The target is the bromo domain of Bromodomain-containing factor 1 from Saccharomyces cerevisiae.

Target sequence: PQNPIPKHQQKHALLAIKAVKRLKDARPFLQPVDPVKLDIPFYFNYIKRPMDLSTIERKLNVGAYEVPEQITEDFNLMVNNSIKFNGPNAGISQMARNIQASFEKHMLNM

Starting nanobody binder, numbered sequentially along its chain: DVQLVESGGGLVQAGGSLRLSCAASGFSISDYPMYWGRQAPGKGREWVSGINVIEGITAYASSVKGRFTISRDNAKNTLYLQMNNLKPEDTALYYCAKLDSTGYITTYWGQGTQVTVSS

A model of the two together, with the target as the first chain:
């Protein structure tokens, strides 16, 4: 993008993502879903825009975001993908909501 | 105990129809993603169709789209697959499955029901 977020906001957001990645509940979201490894080859029949914490971090590092709201949109996409694929009451979906709450707290301190 | 019992298979001529049933016990089918898969002789397992927890979210393999319809009856705790315009290549053991994502993704399978489509 032509107008990446200011460096201080980029640094803050990156620290937030790194803090979230240390959480126990972040484990399923550290890397892109691998449908072959997980034996769910139909994952992409449901999920058209996959998202995960490593992809968000990469996008931050290469300046792909123009406003902080875009980072939150990708985080919410990751959470909503879990809810859509697994169901709202699945254990993985609760883990997604837990890390979303942590991310939101870090971003409020921005 | 989770139990999935498929029924409704049989021998049918090409162009015909069958409706498969999967009676579930030990859990509510409305709470978990459910799907049908099949395994033809000498081939690996193929996902056929799924229905998710959120009402109205269904998906189909390209080979069956437009011919097969997945549905469920929550009151009977039963998953269905309506199969129309059957072809010999649909011949397979059909099984239903429950996807459980409590910790990491686990799949529970039924024993299957045989569908044989004669040409």
């Amino acid at each position: 993008p032509q107008n990446p977020i200011p460096k201080h906001q980029q640094k803050h957001a990156l620290l937030a993502i790194k803090a979230v990645k240390r959480l126990k509940d972040a484990r399923p979201f550290l890397q892109p879903v691998d449908p072959v490894k997980l034996d769910i080859p139909f994952y992409f029949n449901y999920i058209k825009r996959p998202m995960d914490l490593s992809t968000i971090e990469r996008k931050l590092n290469v300046g792909a975001y123009e406003v902080p709201e875009q980072i939150t949109e990708d985080f919410n996409l990751m959470v909503n993908n879990s809810i859509k694929f697994n169901g709202p009451n699945a254990g993985i979906s609760q883990m997604a909501r837990n890390i979303q709450a942590s991310f939101e707290k870090h971003m409020l301190n921005m | 105990d989770v139990q999935l019992v498929e029924s409704g298979g049989g021998l049918v001529q090409a162009g015909g129809s069958l409706r498969l049933s999967c009676a579930a016990s030990g859990f509510s089918i409305s709470d978990y993603p459910m799907y049908w898969g099949r395994q033809a002789p000498g081939k690996g397992r193929e996902w056929v169709s799924g229905i998710n927890v959120i009402e109205g979210i269904t998906a189909y393999a390209s080979s069956v789209k437009g011919r097969f319809t997945i549905s469920r009856d929550n009151a009977k705790n039963t998953l269905y697959l309506q199969m129309n315009n059957l072809k010999p290549e649909d011949t397979a053991l059909y099984y239903c499955a429950k996807l459980d994502s409590t910790g990491y993704i686990t799949t529970y399978w039924g024993q299957g029901t045989q569908v044989t489509v004669s040409s």

Every structure here is a computed model and every binding outcome a prediction drawn from it, so nothing is measured.

## Trial 1: D31->E

Does a longer acidic side chain in the binder's CDR1 matter? With D31->E, predicted binding is about the same. Neither aspartate nor glutamate keeps steady contact with the target, so the extra reach seems to go unused. The starting sequence remains the working design.

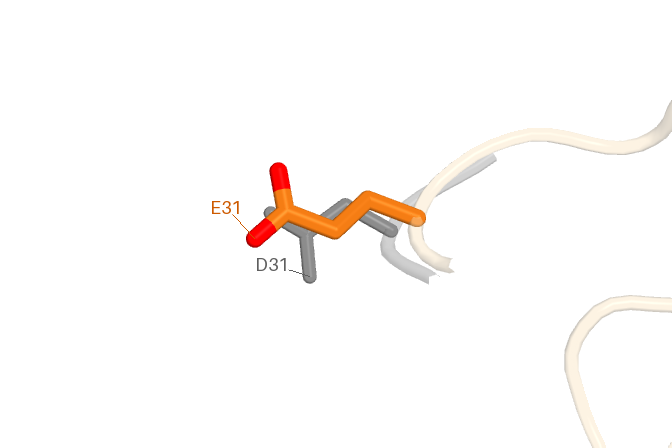
D31->E, with no target residue near enough to draw; close-ups show the old side chain in gray, the new in orange and target residues in blue. Here and below, any dashes link polar atoms that lie close in one sampled model; the text goes by what most predictions agree on, which may be fewer bonds.

## Trial 2: G103->I

What does a hydrophobic side chain do at this CDR3 glycine? G103->I is predicted to be harmless but no help, and is not kept. Glycine grazes the target's I92, while isoleucine grazes I92 and M95 without settling against either.

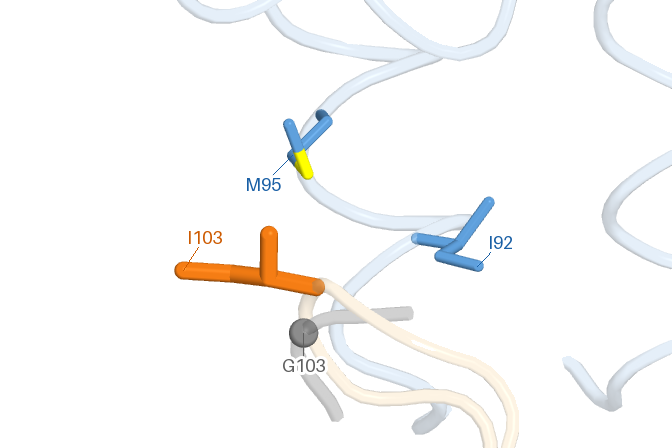
G103->I beside target residues I92 and M95.

## Trial 3: N52->Y

Can a tyrosine replace this CDR2 asparagine? Predicted binding is far weaker with N52->Y, so N52 stays. Asparagine rests against the target's Y46 and hydrogen-bonds to its backbone at K84 and F85. The variant cannot be placed reliably, perhaps because a large ring does not fit where the short amide does.

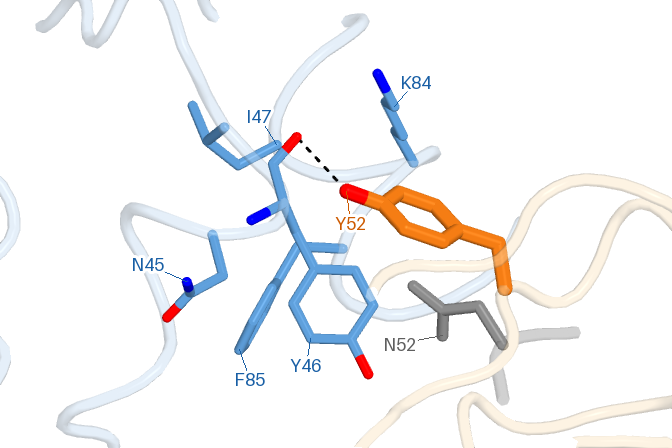
N52->Y among target residues N45, Y46, K84 and F85.

## Trial 4: I54->V

What happens when the binder's I54, in CDR2, loses a carbon? I54->V is about level by the score and is set aside. Isoleucine's packing against the target's I83 gives way to glancing contacts with I83, K84 and P88, which suggests that this packing contributes little.

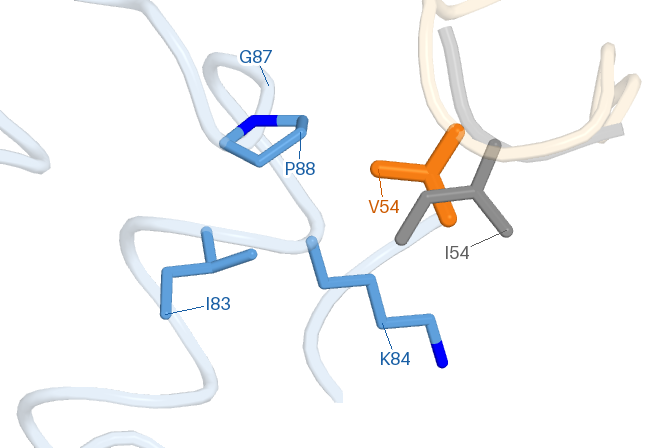
I54->V near target residues I83, K84 and P88.

## Trial 5: T102->F

How does an aromatic ring fare at position 102 in CDR3? T102->F is predicted to be very harmful and is dropped. Threonine only brushes the target's G91 and I92, and the phenylalanine variant finds no dependable binding position. Light contact may not mean there is room to spare.

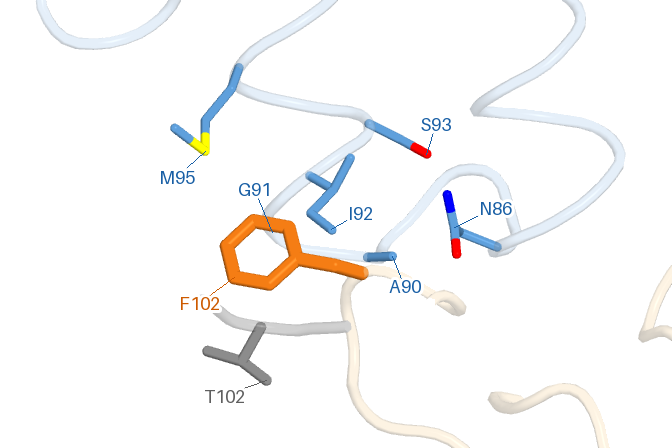
T102->F laid onto the earlier design's pose, with target residues including A90, G91, I92 and M95.

## Trial 6: T102->Y

Does a ring with a hydroxyl behave differently? T102->Y is also far inferior by the score, so threonine and its light touch on the target's G91 and I92 remain. The modeled complex is again uncertain. Since tyrosine keeps a hydroxyl, ring bulk is the likelier shared problem.

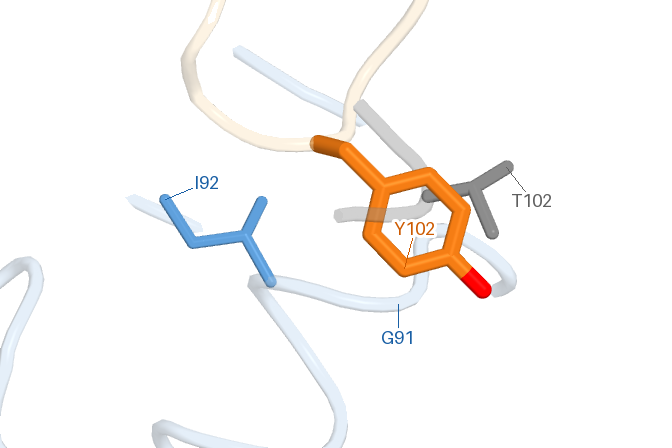
T102->Y next to target residues G91 and I92.

## Trial 7: G103->P

What about proline in place of the CDR3 glycine? Predicted binding is stronger with G103->P, which enters the working design. Where glycine only skims the target's I92, proline sits snugly against I92 and M95, although the binder's N52 loses its bond to the target's F85 backbone. Isoleucine brings no gain here, so proline's compact shape or stiff backbone probably matters beyond its hydrophobicity.

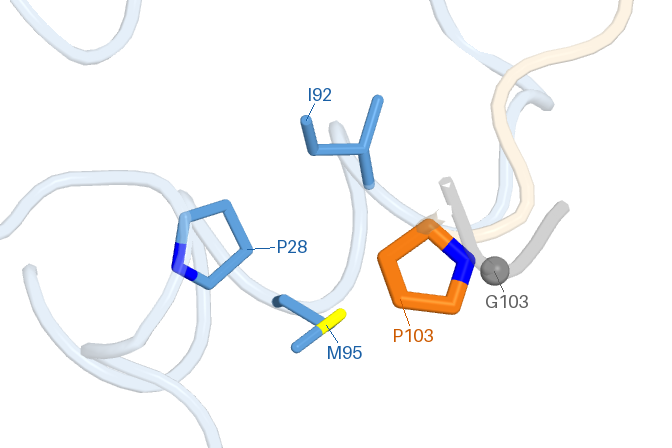
G103->P with target residues P28, I92 and M95.

## Trial 8: P33->Y

How does tyrosine compare with the proline in CDR1? P33->Y makes predicted binding weaker and is not adopted. Proline lies against the target's N86, whereas tyrosine meets its F42 and Y46 and hydrogen-bonds to Y46. Meanwhile, the binder's I51 loses a backbone hydrogen bond to that same Y46, which may outweigh the new contacts.

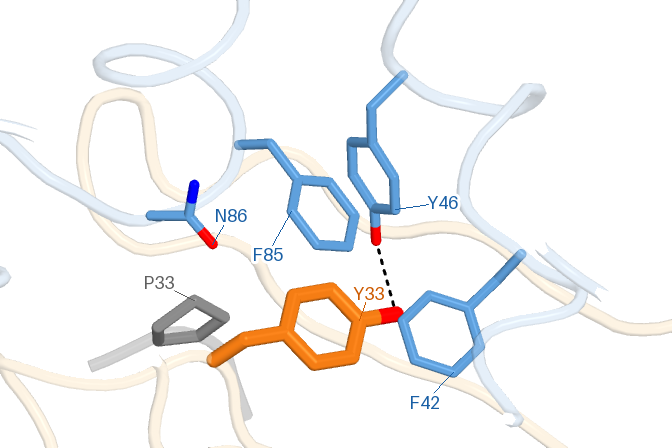
P33->Y among target residues F42, Y46, F85 and N86.

## Trial 9: S101->Q

Does a longer polar side chain suit position 101 in CDR3? S101->Q is far inferior by the score and is discarded. Serine nestles against the target's N86 and I92 and hydrogen-bonds to N86, while its backbone bonds with the target's backbone at G91 and I92. Glutamine yields no trustworthy placement, plausibly because so close an approach needs a small residue.

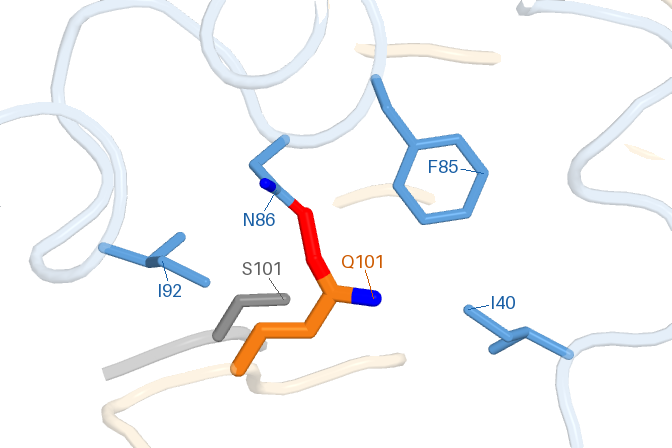
S101->Q near target residues I40, F85, N86 and I92.

## Trial 10: V53->P

What does a proline do in CDR2? V53->P is predicted to be helpful and joins P103 in the working design. Valine contacts the target's G87, while proline lies along F85, N86 and G87, where a helix runs into a loop. Some packing is lost elsewhere, including that of the binder's L99 against the target's I40, but the closer fit to this turn seems to compensate.

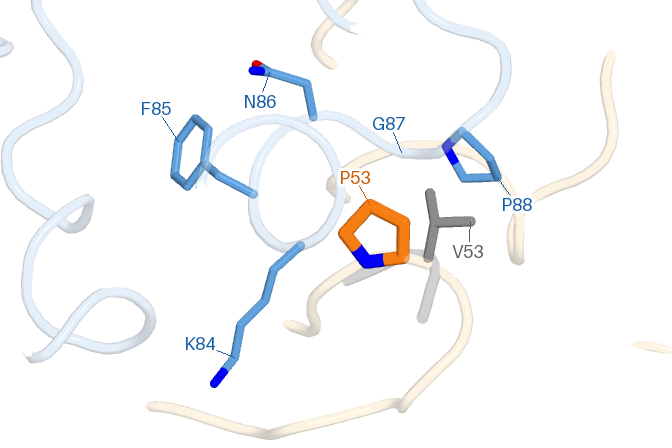
V53->P alongside target residues K84 through P88.

## Trial 11: I54->V

With proline next door, does trimming the binder's I54 matter now? Predicted binding is again essentially unchanged by I54->V, and isoleucine stays. Both side chains now lean on the target's P88, so the extra carbon appears dispensable.

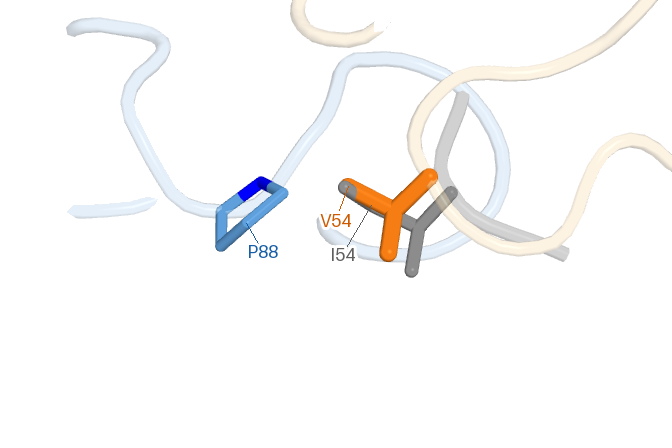
I54->V beside target residue P88.

## Trial 12: Y32->R

What comes of a positive charge in CDR1? Y32->R is predicted to be neutral and is not carried forward. Tyrosine's faint contact with the target's N86 is replaced by arginine resting against the target's A90. No salt bridge forms, so the charge seems to have little to do.

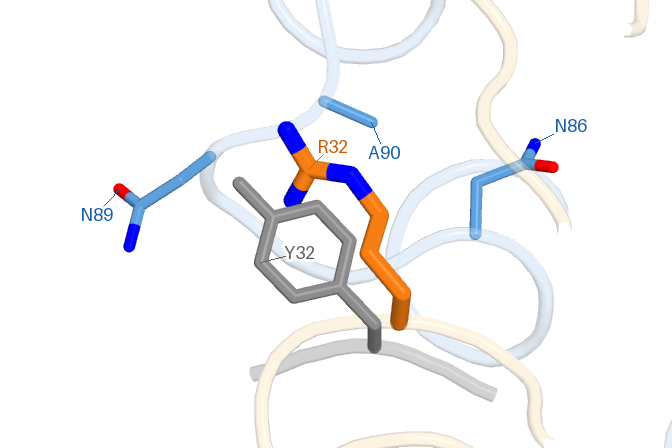
Y32->R with target residues N86, N89 and A90.

## Trial 13: P33->Y

How does P33->Y fare in the current working design? This time it is superior by the score, and it is kept. Proline's contact with the target's N86 is exchanged for packing against the aromatic F42, Y46 and F85, plus a hydrogen bond to Y46.

Unlike in trial 8, the ring reaches the target's F85 and nothing is lost elsewhere. The only sequence difference is the binder's P53, which may seat the loops so that tyrosine fits. A change's effect can depend on its neighbors.

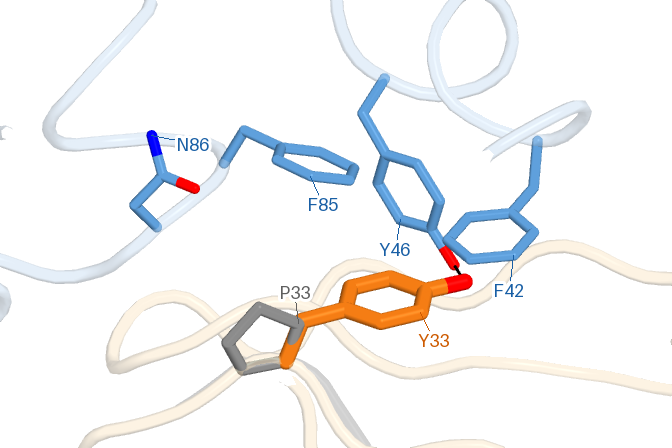
P33->Y with target residues F42, Y46, F85 and N86.

## Trial 14: P103->G

What if position 103 in CDR3 returns to glycine? Predicted binding is weaker with P103->G, so proline stays. Its close hydrophobic contacts with the target's P28, I92 and M95 fade to a brush with P28 and M95, and the binder's I105 leaves the target's L38. Gains elsewhere, including a salt bridge from the binder's R45 to the target's D39, apparently do not cover the loss.

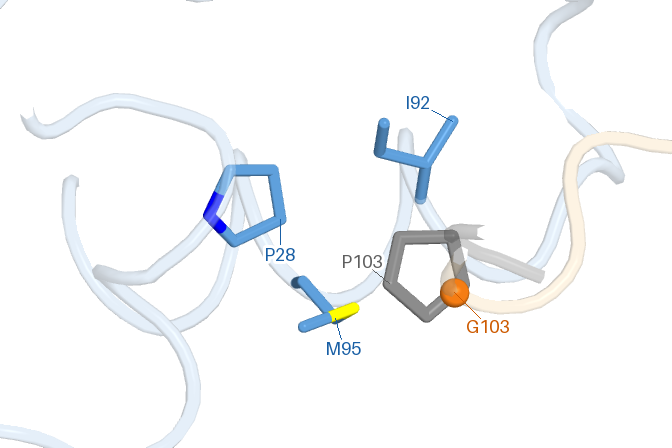
P103->G near target residues P28, I92 and M95.

## Trial 15: A59->M

Does a longer hydrophobic side chain suit position 59 in CDR2? A59->M is predicted to be very harmful, and alanine is retained. Both residues lie against the target's N45 and Y46, so their own contacts do not explain the result.

Methionine's bulk may shift the whole binder. Some contacts appear elsewhere, but the binder's N52 loses its hydrogen bond to the target's K84 backbone, and its L99 and P103 part from the target's F42 and P28, respectively.

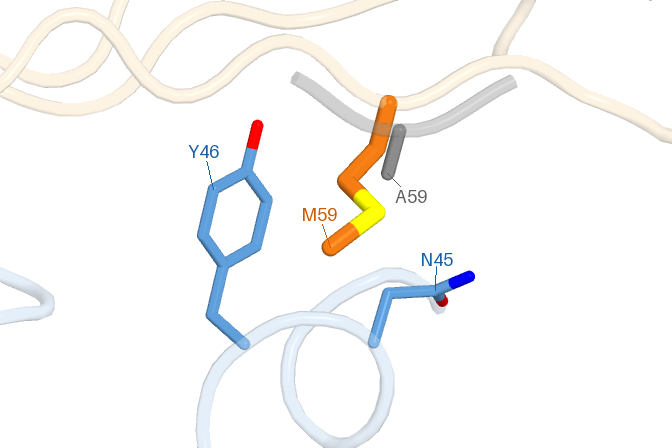
A59->M next to target residues N45 and Y46.

## Trial 16: S101->E

How does an acid compare with the serine in CDR3? With S101->E, predicted binding is far weaker, and the change is dropped. Glutamate contacts the target's A90 and hydrogen-bonds to its G91 backbone, but gives up serine's bond to N86 and the backbone pairing with G91 and I92. The binder's P103 and I105 also lose packing. Given the similar result with uncharged glutamine, size is a likelier cause than charge.

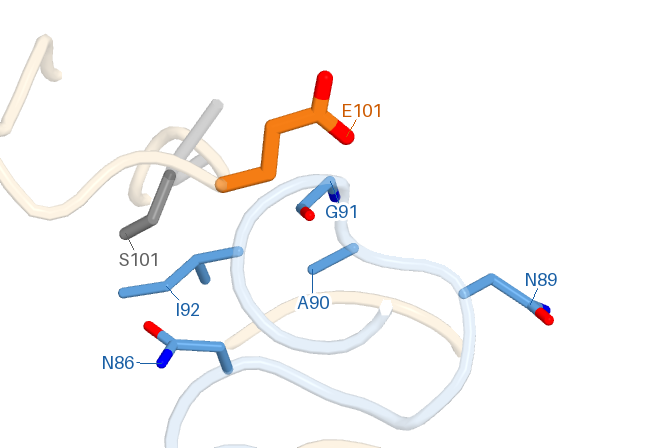
S101->E among target residues N86, A90, G91 and I92.

## Trial 17: Y33->V

What does a smaller hydrophobic residue do at position 33 in CDR1? Y33->V is far inferior by the score, so tyrosine stays. Valine still reaches the target's F42 and F85 but neither touches nor hydrogen-bonds to Y46, and the binder's L99 comes away from the target's F42. Engaging Y46 looks important in this setting, though the trial cannot separate the ring's role from the hydroxyl's.

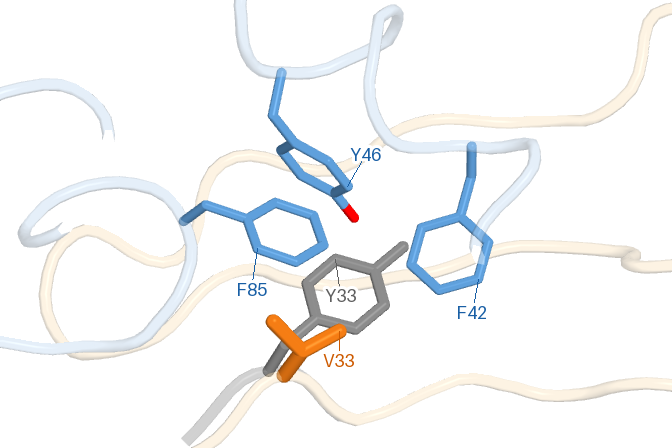
Y33->V with target residues F42, Y46 and F85.

## What this target wants

The best design is that of trial 13, which carries P33->Y, V53->P and G103->P. Its predicted binding is far stronger than the starting nanobody's, and its interface is modeled with confidence.

Final sequence: DVQLVESGGGLVQAGGSLRLSCAASGFSISDYYMYWGRQAPGKGREWVSGINPIEGITAYASSVKGRFTISRDNAKNTLYLQMNNLKPEDTALYYCAKLDSTPYITTYWGQGTQVTVSS

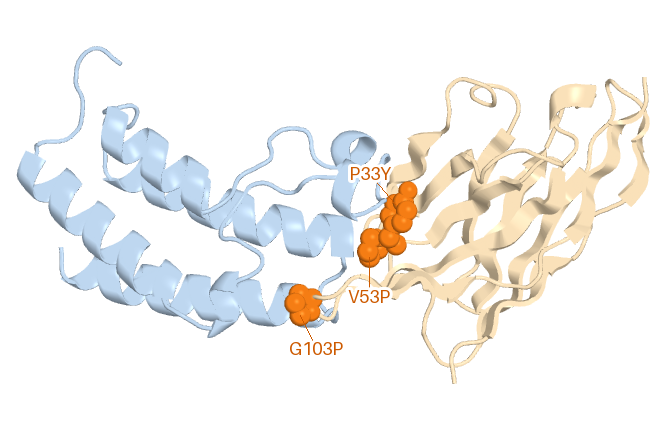
The whole final complex, with the target in pale blue, the binder in pale orange and the side chains that differ from the start as orange spheres.

The predictions favor a binder that covers the target's aromatic F42, Y46 and F85. Tyrosine at binder position 33 does this with a ring and a hydrogen bond, supported by Y35, W47 and L99, but it helps only once proline at 53 lies along the target's F85 to G87. On the target's hydrophobic P28, I92 and M95, they favor a compact, rigid proline at binder position 103.

They also favor small residues where the chains come close: the binder's N52 for its hydrogen bond to the target's K84 backbone, S101 for bonds to the target's N86, G91 and I92, A59 against the target's N45 and Y46, and T102 over an aromatic ring. Added bulk at these positions is the main thing to avoid, since every larger residue tried there is predicted to be very harmful. Binder positions 31, 32 and 54 tolerate the changes tried but show no predicted gain from them.